Scientist: How does a small protein grip a surface that mixes oily side chains, backbone polar groups and charges? Our target, an isochorismatase-like domain-containing protein from Rhodanobacteraceae, presents a strand at L96 to L99, a helical patch from P110 to L118, and the acidic D116 and E119.

Target sequence: MPAPKLRRGDVLLIIDMINTFAFEDGAALAEHANGIGEAVHALRTQCHRQKLPVVYVNDNFGQWRQGFEELLRKVARPGCRGRHLAARLRPTRQDLFVLKPRHSVFYQTPLPTLLDALEAKRLILTGIAADSCVLSSATEAHVRGYALWVPGNAVASLTPQRTSRALAYIRESLGGETADA

Starting binder, a 64-residue minibinder: DREALLRDIRRELPNISDNNLNVLKAVVLNERLTLAEADRKIQSYDIFSPEQKARIRAVFARYL

Computed backbone of the complex, before any changes:
Amino acid sequence: MPAPKLRRGDVLLIIDMINTFAFEDGAALAEHANGIGEAVHALRTQCHRQKLPVVYVNDNFGQWRQGFEELLRKVARPGCRGRHLAARLRPTRQDLFVLKPRHSVFYQTPLPTLLDALEAKRLILTGIAADSCVLSSATEAHVRGYALWVPGNAVASLTPQRTSRALAYIRESLGGETADA
Amino acid sequence: DREALLRDIRRELPNISDNNLNVLKAVVLNERLTLAEADRKIQSYDIFSPEQKARIRAVFARYL
């Protein structure tokens, strides 16, 4: 299936890719996250060329007193599992960011207001985990009336099977586009 | 100059959260909106307190 064409009203969300992976199963998730990093980066580049918004949405990992710059510094430390991925995907000056307390990008965040300000119509969801934060966010985006594109090669989970199940749900139950980017 | 406008707002709101600052960026730097439209849009959002809204409006007034 050919990739959908980027269009006005598209907003790229990059979910939880700036990450230490310092948790149980973090090594397994990091491996799969590294595997999608190039696709996510390429898609961000295409969005930049078309002047489409890019929003990083990251778990604050319980550190509500720390901003996104502190998270970036933490991940950049030598020996951090997520260091290489975070360097590849480091937000550019024109990118936006939102810190979230839970799985859904919408839960207790100003993302609904930000998306209104960006005049968003379709959300392009990328990142990790496909069957957790990405799936929760896709479900809520659908309820809120956004069109969805969740590129199959730009989301990952602990296993490919978990990713495939999440993509099937998004495609079949939420009417989301899942073609690779 | 929209970048200057945004810098002035940041100066007036030194304790604004990063999340809410990004909403301001999205609106202020949107070239499809006039500055009057941007001002009205910001005033419509419930994430800003009445005091924050008043300070933002005062900054916009210098550019309108």

Colleague: The binder lays its second helix across that strand and patch, with loops and the third helix reaching the acids. Every structure and outcome here is a computer prediction, not a measurement.

Scientist: The first trial is N19R+N30H. Binder N19 sits against target V98 and P110 and hydrogen-bonds to the L99 backbone, while loop residue N30 bonds to target E119. What happens?

Colleague: Predicted affinity is far lower than at the start, and no reliable complex emerges. Arginine may be too long for position 19, though the histidine could share the blame.

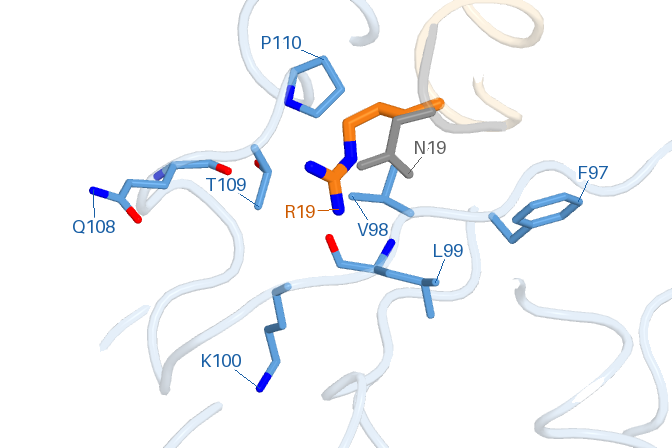
N19R overlaid on the earlier pose near target V98, L99 and P110, with the old side chain gray, the new orange and target residues blue. The close-ups each come from a single predicted structure, whose polar contacts are dashed; a bond that most other predictions lack is treated as absent in the text.

Scientist: What about N22Y+K25D+I47Q? N22 and K25 lean on target L96, N22 also bonds to the F97 backbone, and I47, in a loop, touches target T113.

Colleague: This is expected to be a much weaker binder, with no dependable pose. Tyrosine might crowd the strand, while aspartate and glutamine offer less hydrocarbon for packing.

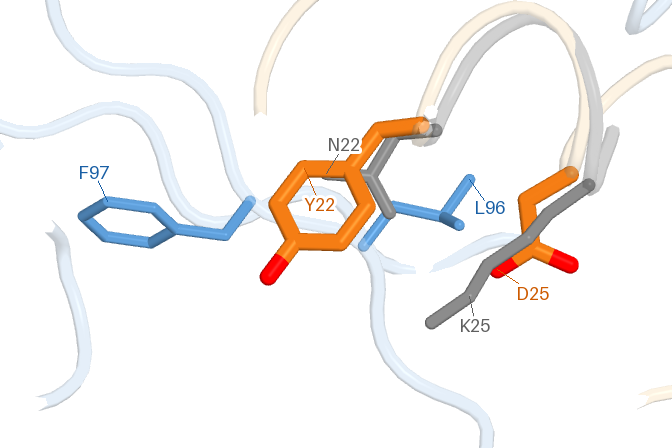
N22Y and K25D beside target L96 and F97.

Scientist: In V23R+V27I, both valines are on the second helix, V23 against target T113 and L114, and V27 against A117. How does that fare?

Colleague: Predicted affinity falls sharply, and the binder's placement is uncertain. Burying a charge against leucine is a plausible cause, but the isoleucine isn't tested alone.

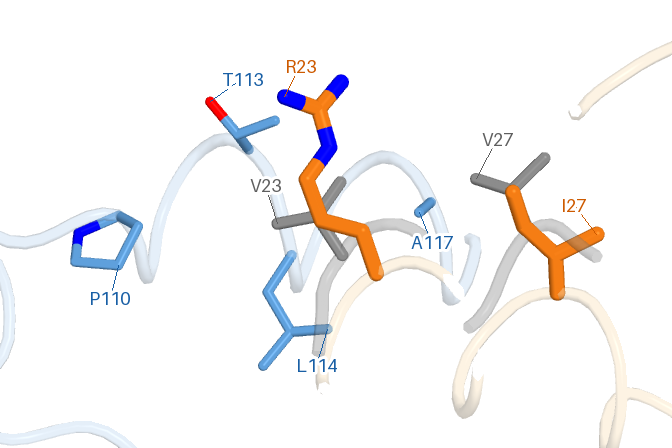
V23R and V27I with target P110, T113, L114 and A117.

Scientist: Take N22S+E31Q. N22 contacts target L96 and the F97 backbone, and loop residue E31 has no lasting partner.

Colleague: It is expected to be a much stronger binder and becomes the current lead. S22 keeps both interactions and Q31 stays unengaged, while binder D18 stops packing on target F97 and N30 loses its bond to E119. Serine may let the helix sit more comfortably against the strand, although removing E31's charge could also matter.

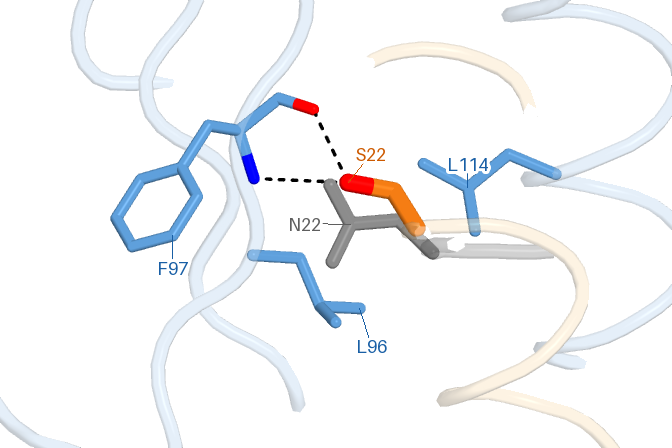
N22S beside target L96, F97 and L114.

Scientist: Building on that, what does D18P+A26K do? In the second helix, D18 now bonds to the target's F68 backbone, and A26 rests on target L118.

Colleague: Predicted affinity is far below the current lead's, with no convincing pose. Proline cannot make aspartate's hydrogen bond, and lysine probably fits poorly where a methyl group met leucine.

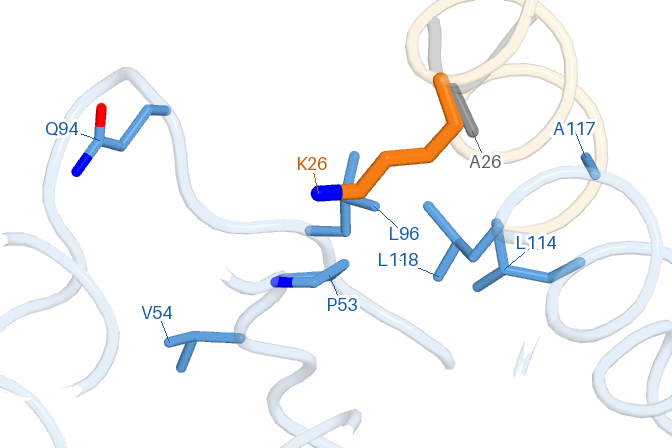
A26K overlaid on the earlier pose near target L96, L114, A117 and L118.

Scientist: And S22K+R32L+Y45F? S22 holds the target strand, and R32 pairs with target E119 while lying near the like-charged R8. Loop residue Y45 covers target T113 and A117, hydrogen-bonding to D116 and the A117 backbone.

Colleague: A much weaker binder is expected, and no trustworthy complex forms. Phenylalanine lacks the bonding hydroxyl, leucine cannot make a salt bridge, and lysine may crowd the strand. Any of these could be responsible.

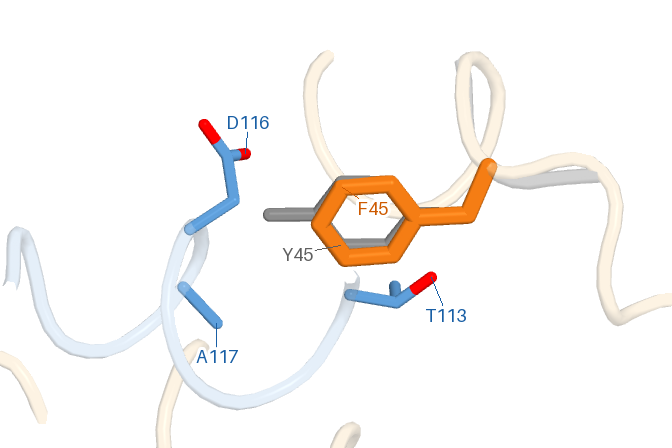
Y45F overlaid on the earlier pose beside target T113, D116 and A117.

Scientist: How about N30E+Y45Q+I47V? N30 only grazes target A117 and E119, Y45 has its ring contacts and hydrogen bonds, and I47 now touches target P110 as well as T113.

Colleague: Predicted affinity drops a long way. E30 finds no stable partner, and Q45 and V47 keep only T113. Binder K25 gains a bond to the target's D95 backbone and K41 reaches A117, but these apparently don't compensate. Losing the tyrosine is my main suspect.

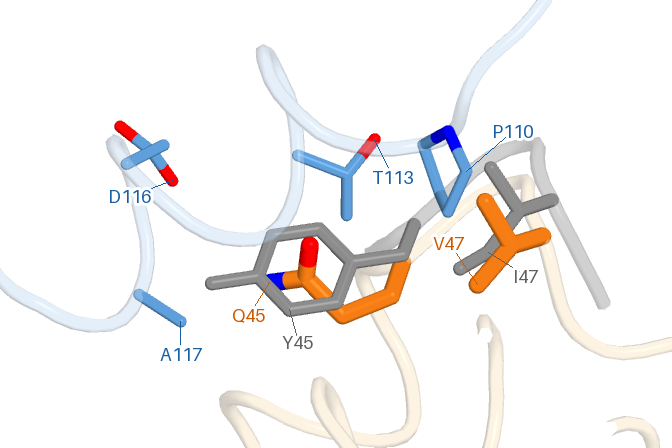
Y45Q and I47V with target P110, T113, D116 and A117.

Scientist: What of E3D+N20A? E3, in the first helix, forms a salt bridge with target R93, and N20, in the second, brushes P110.

Colleague: The variant is expected to be a weaker binder. Neither new residue holds a contact, and binder N19 and I47 lose target V98 and T113 respectively, though S22 gains L114 and N30 bonds to E119. Aspartate may be too short to reach R93, but the shifted packing could matter as much.

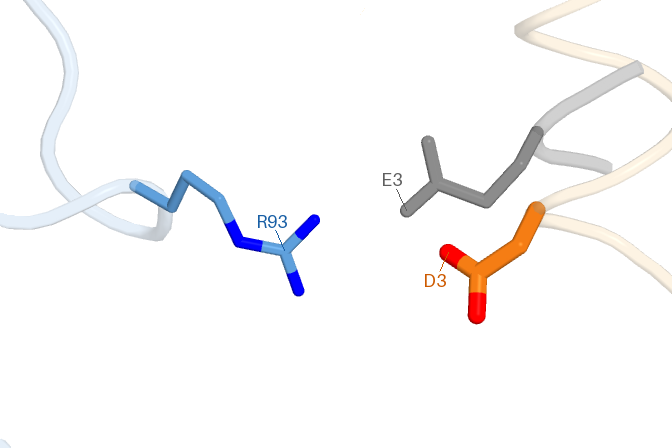
E3D and target R93.

Scientist: N19Y+S22M alters both residues that hydrogen-bond to the strand's backbone, N19 at target L99 and S22 at F97. What is the result?

Colleague: Much lower predicted affinity. Y19 packs against target V98, P110 and L114 and bonds to the backbone of the latter two, while M22 retains L96. Both strand bonds vanish, as do binder D18's bond to F68 and I47's contact with P110. Extra bulk seems a poor substitute for those polar anchors.

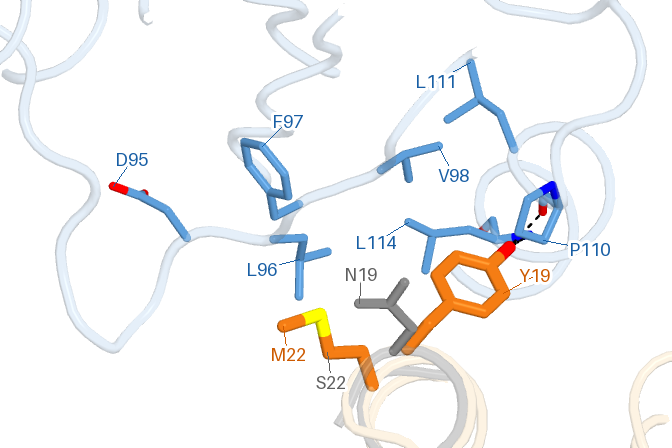
N19Y and S22M near target L96, F97, V98, P110 and L114, with the old binder overlaid on the new pose.

Scientist: Consider E3Y+Y45D, replacing the partner of target R93 and the tyrosine over T113, D116 and A117.

Colleague: This one is expected to be a far weaker binder. Y3 has no steady partner and D45 hardly reaches T113. Binder V23 also loses T113, while D18 picks up target G67. Aspartate gives up the ring's packing and may be repelled by D116.

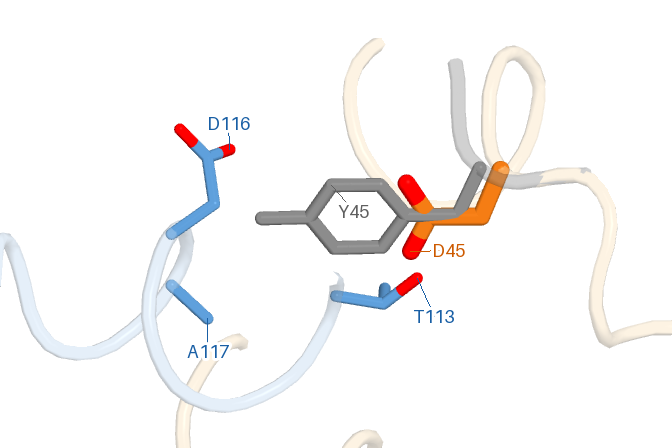
Y45D with target T113, D116 and A117.

Scientist: And E3H+N19S+K41R? E3 pairs with target R93, N19 contacts V98, P110 and the L99 backbone, and K41, in the third helix, pairs with target D116.

Colleague: Predicted affinity is essentially unchanged, so the current lead stands. H3 loses the bridge, S19 keeps P110 and the L99 bond, R41 switches to E119, and S22 gains L114. That suggests another small polar residue can serve at 19, and that the R93 bridge is dispensable.

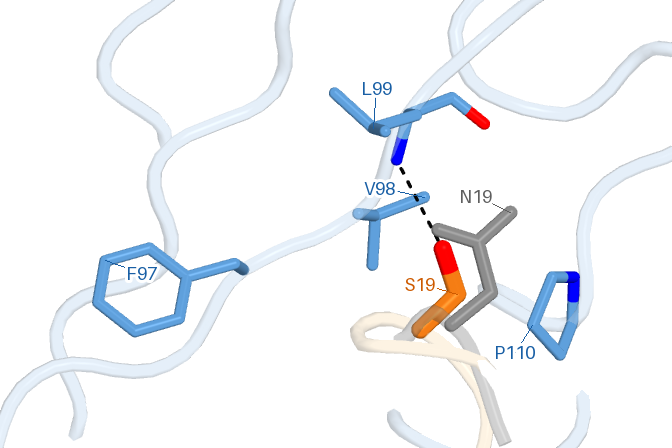
N19S beside target F97, V98, L99 and P110.

Scientist: What happens with S22A+N30R+R32A? S22 touches target L96 and bonds to F97, N30 skims A117 and E119, and R32 bridges to E119.

Colleague: Predicted affinity is lower. R30 takes over the bridge, A32 is disengaged, and A22 makes only glancing contacts. Elsewhere, binder V23, K25 and L29 gain target P110, D95 and L96 respectively, while D18 loses F68 and I47 loses P110. With the bridge replaced, the missing serine hydroxyl is a likely cause, so smallness alone may not suffice at 22.

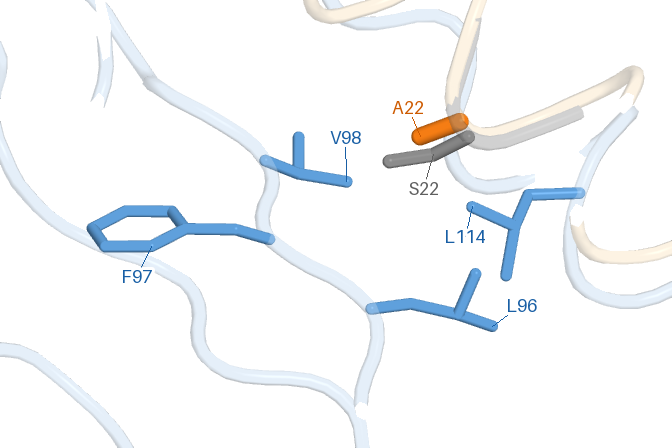
S22A with target L96, F97, V98 and L114.

Scientist: Then there is R10E+D18V+L33R. D18 bonds to the target's F68 backbone, while R10 in the first helix and L33 in a loop have no regular contacts.

Colleague: It is expected to be a stronger binder, and these changes join N22S+E31Q in the current lead. R33 hydrogen-bonds to the target's A117 backbone, V18 trades the F68 bond for a faint touch on F97, and E10 makes no stable contact. Arginine may suit the free carbonyls at the end of the target helix, but its share of the gain isn't isolated.

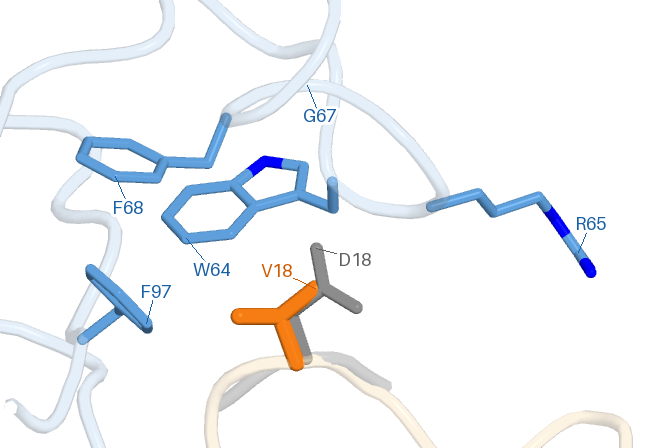
D18V near target W64, R65, G67, F68 and F97.

Scientist: From there, what does L29F+I47V give? L29, on the second helix, has no steady partner, and I47 touches target P110 and T113.

Colleague: Predicted affinity stays about level, and neither change is kept. F29 remains unengaged and V47 retains only T113, while binder S22 gains L114 and N30 bonds to E119. Valine seems tolerable here, which fits the suspicion that Y45Q mattered more earlier.

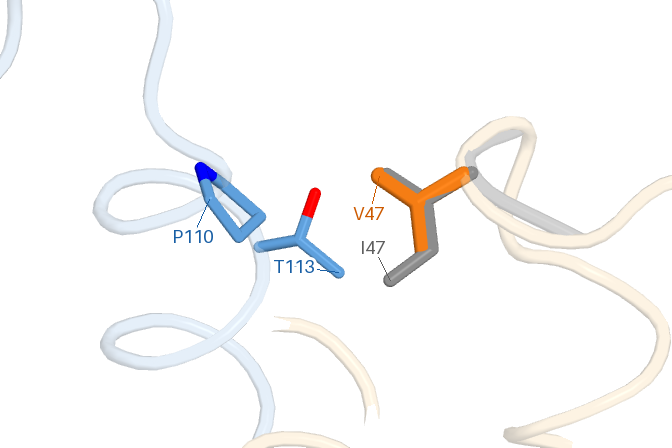
I47V beside target P110 and T113.

Scientist: How does V23E+R32G fare? V23 nestles against target T113 and L114, and R32 pairs with E119.

Colleague: A much weaker binder is expected, with no well-defined pose. Like arginine before it, glutamate puts a charge on an oily patch, although glycine also removes a salt bridge and may loosen the loop.

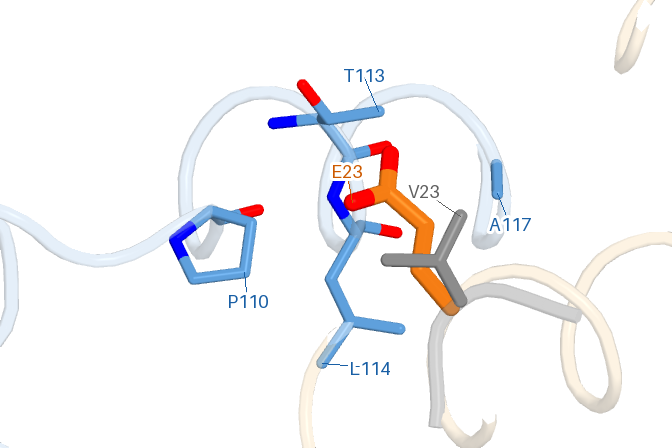
V23E overlaid on the earlier pose near target P110, T113, L114 and A117.

Scientist: Which design comes out best overall?

Colleague: The one carrying R10E+D18V+N22S+E31Q+L33R. Its modelled interface is confident, and its predicted affinity is far higher than the starting binder's.

Final sequence: DREALLRDIERELPNISVNNLSVLKAVVLNQRRTLAEADRKIQSYDIFSPEQKARIRAVFARYL

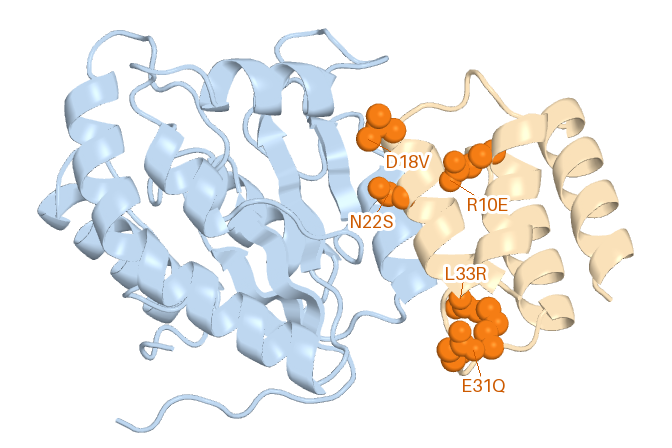
The whole final complex, with the target pale blue, the binder pale orange and side chains that differ from the start as orange spheres.

Scientist: So what does this target want from a binder?

Colleague: Bearing in mind that every trial combines changes, the predictions favor small polar residues bonding to the target strand: asparagine or serine at binder position 19 for L99, and serine at 22 for F97. They favor compact nonpolar residues at 23 and 26 against target L114 and L118, with K25 lying on L96 and isoleucine or valine at 47 against T113.

At the end of the target helix, they favor tyrosine at 45 for both packing and hydrogen bonding, basic residues at 32 and 41 facing E119 and D116, and possibly arginine at 33 for the A117 backbone. They argue against bulk at 19 or 22, charge at 23 or 26, and giving up the tyrosine at 45.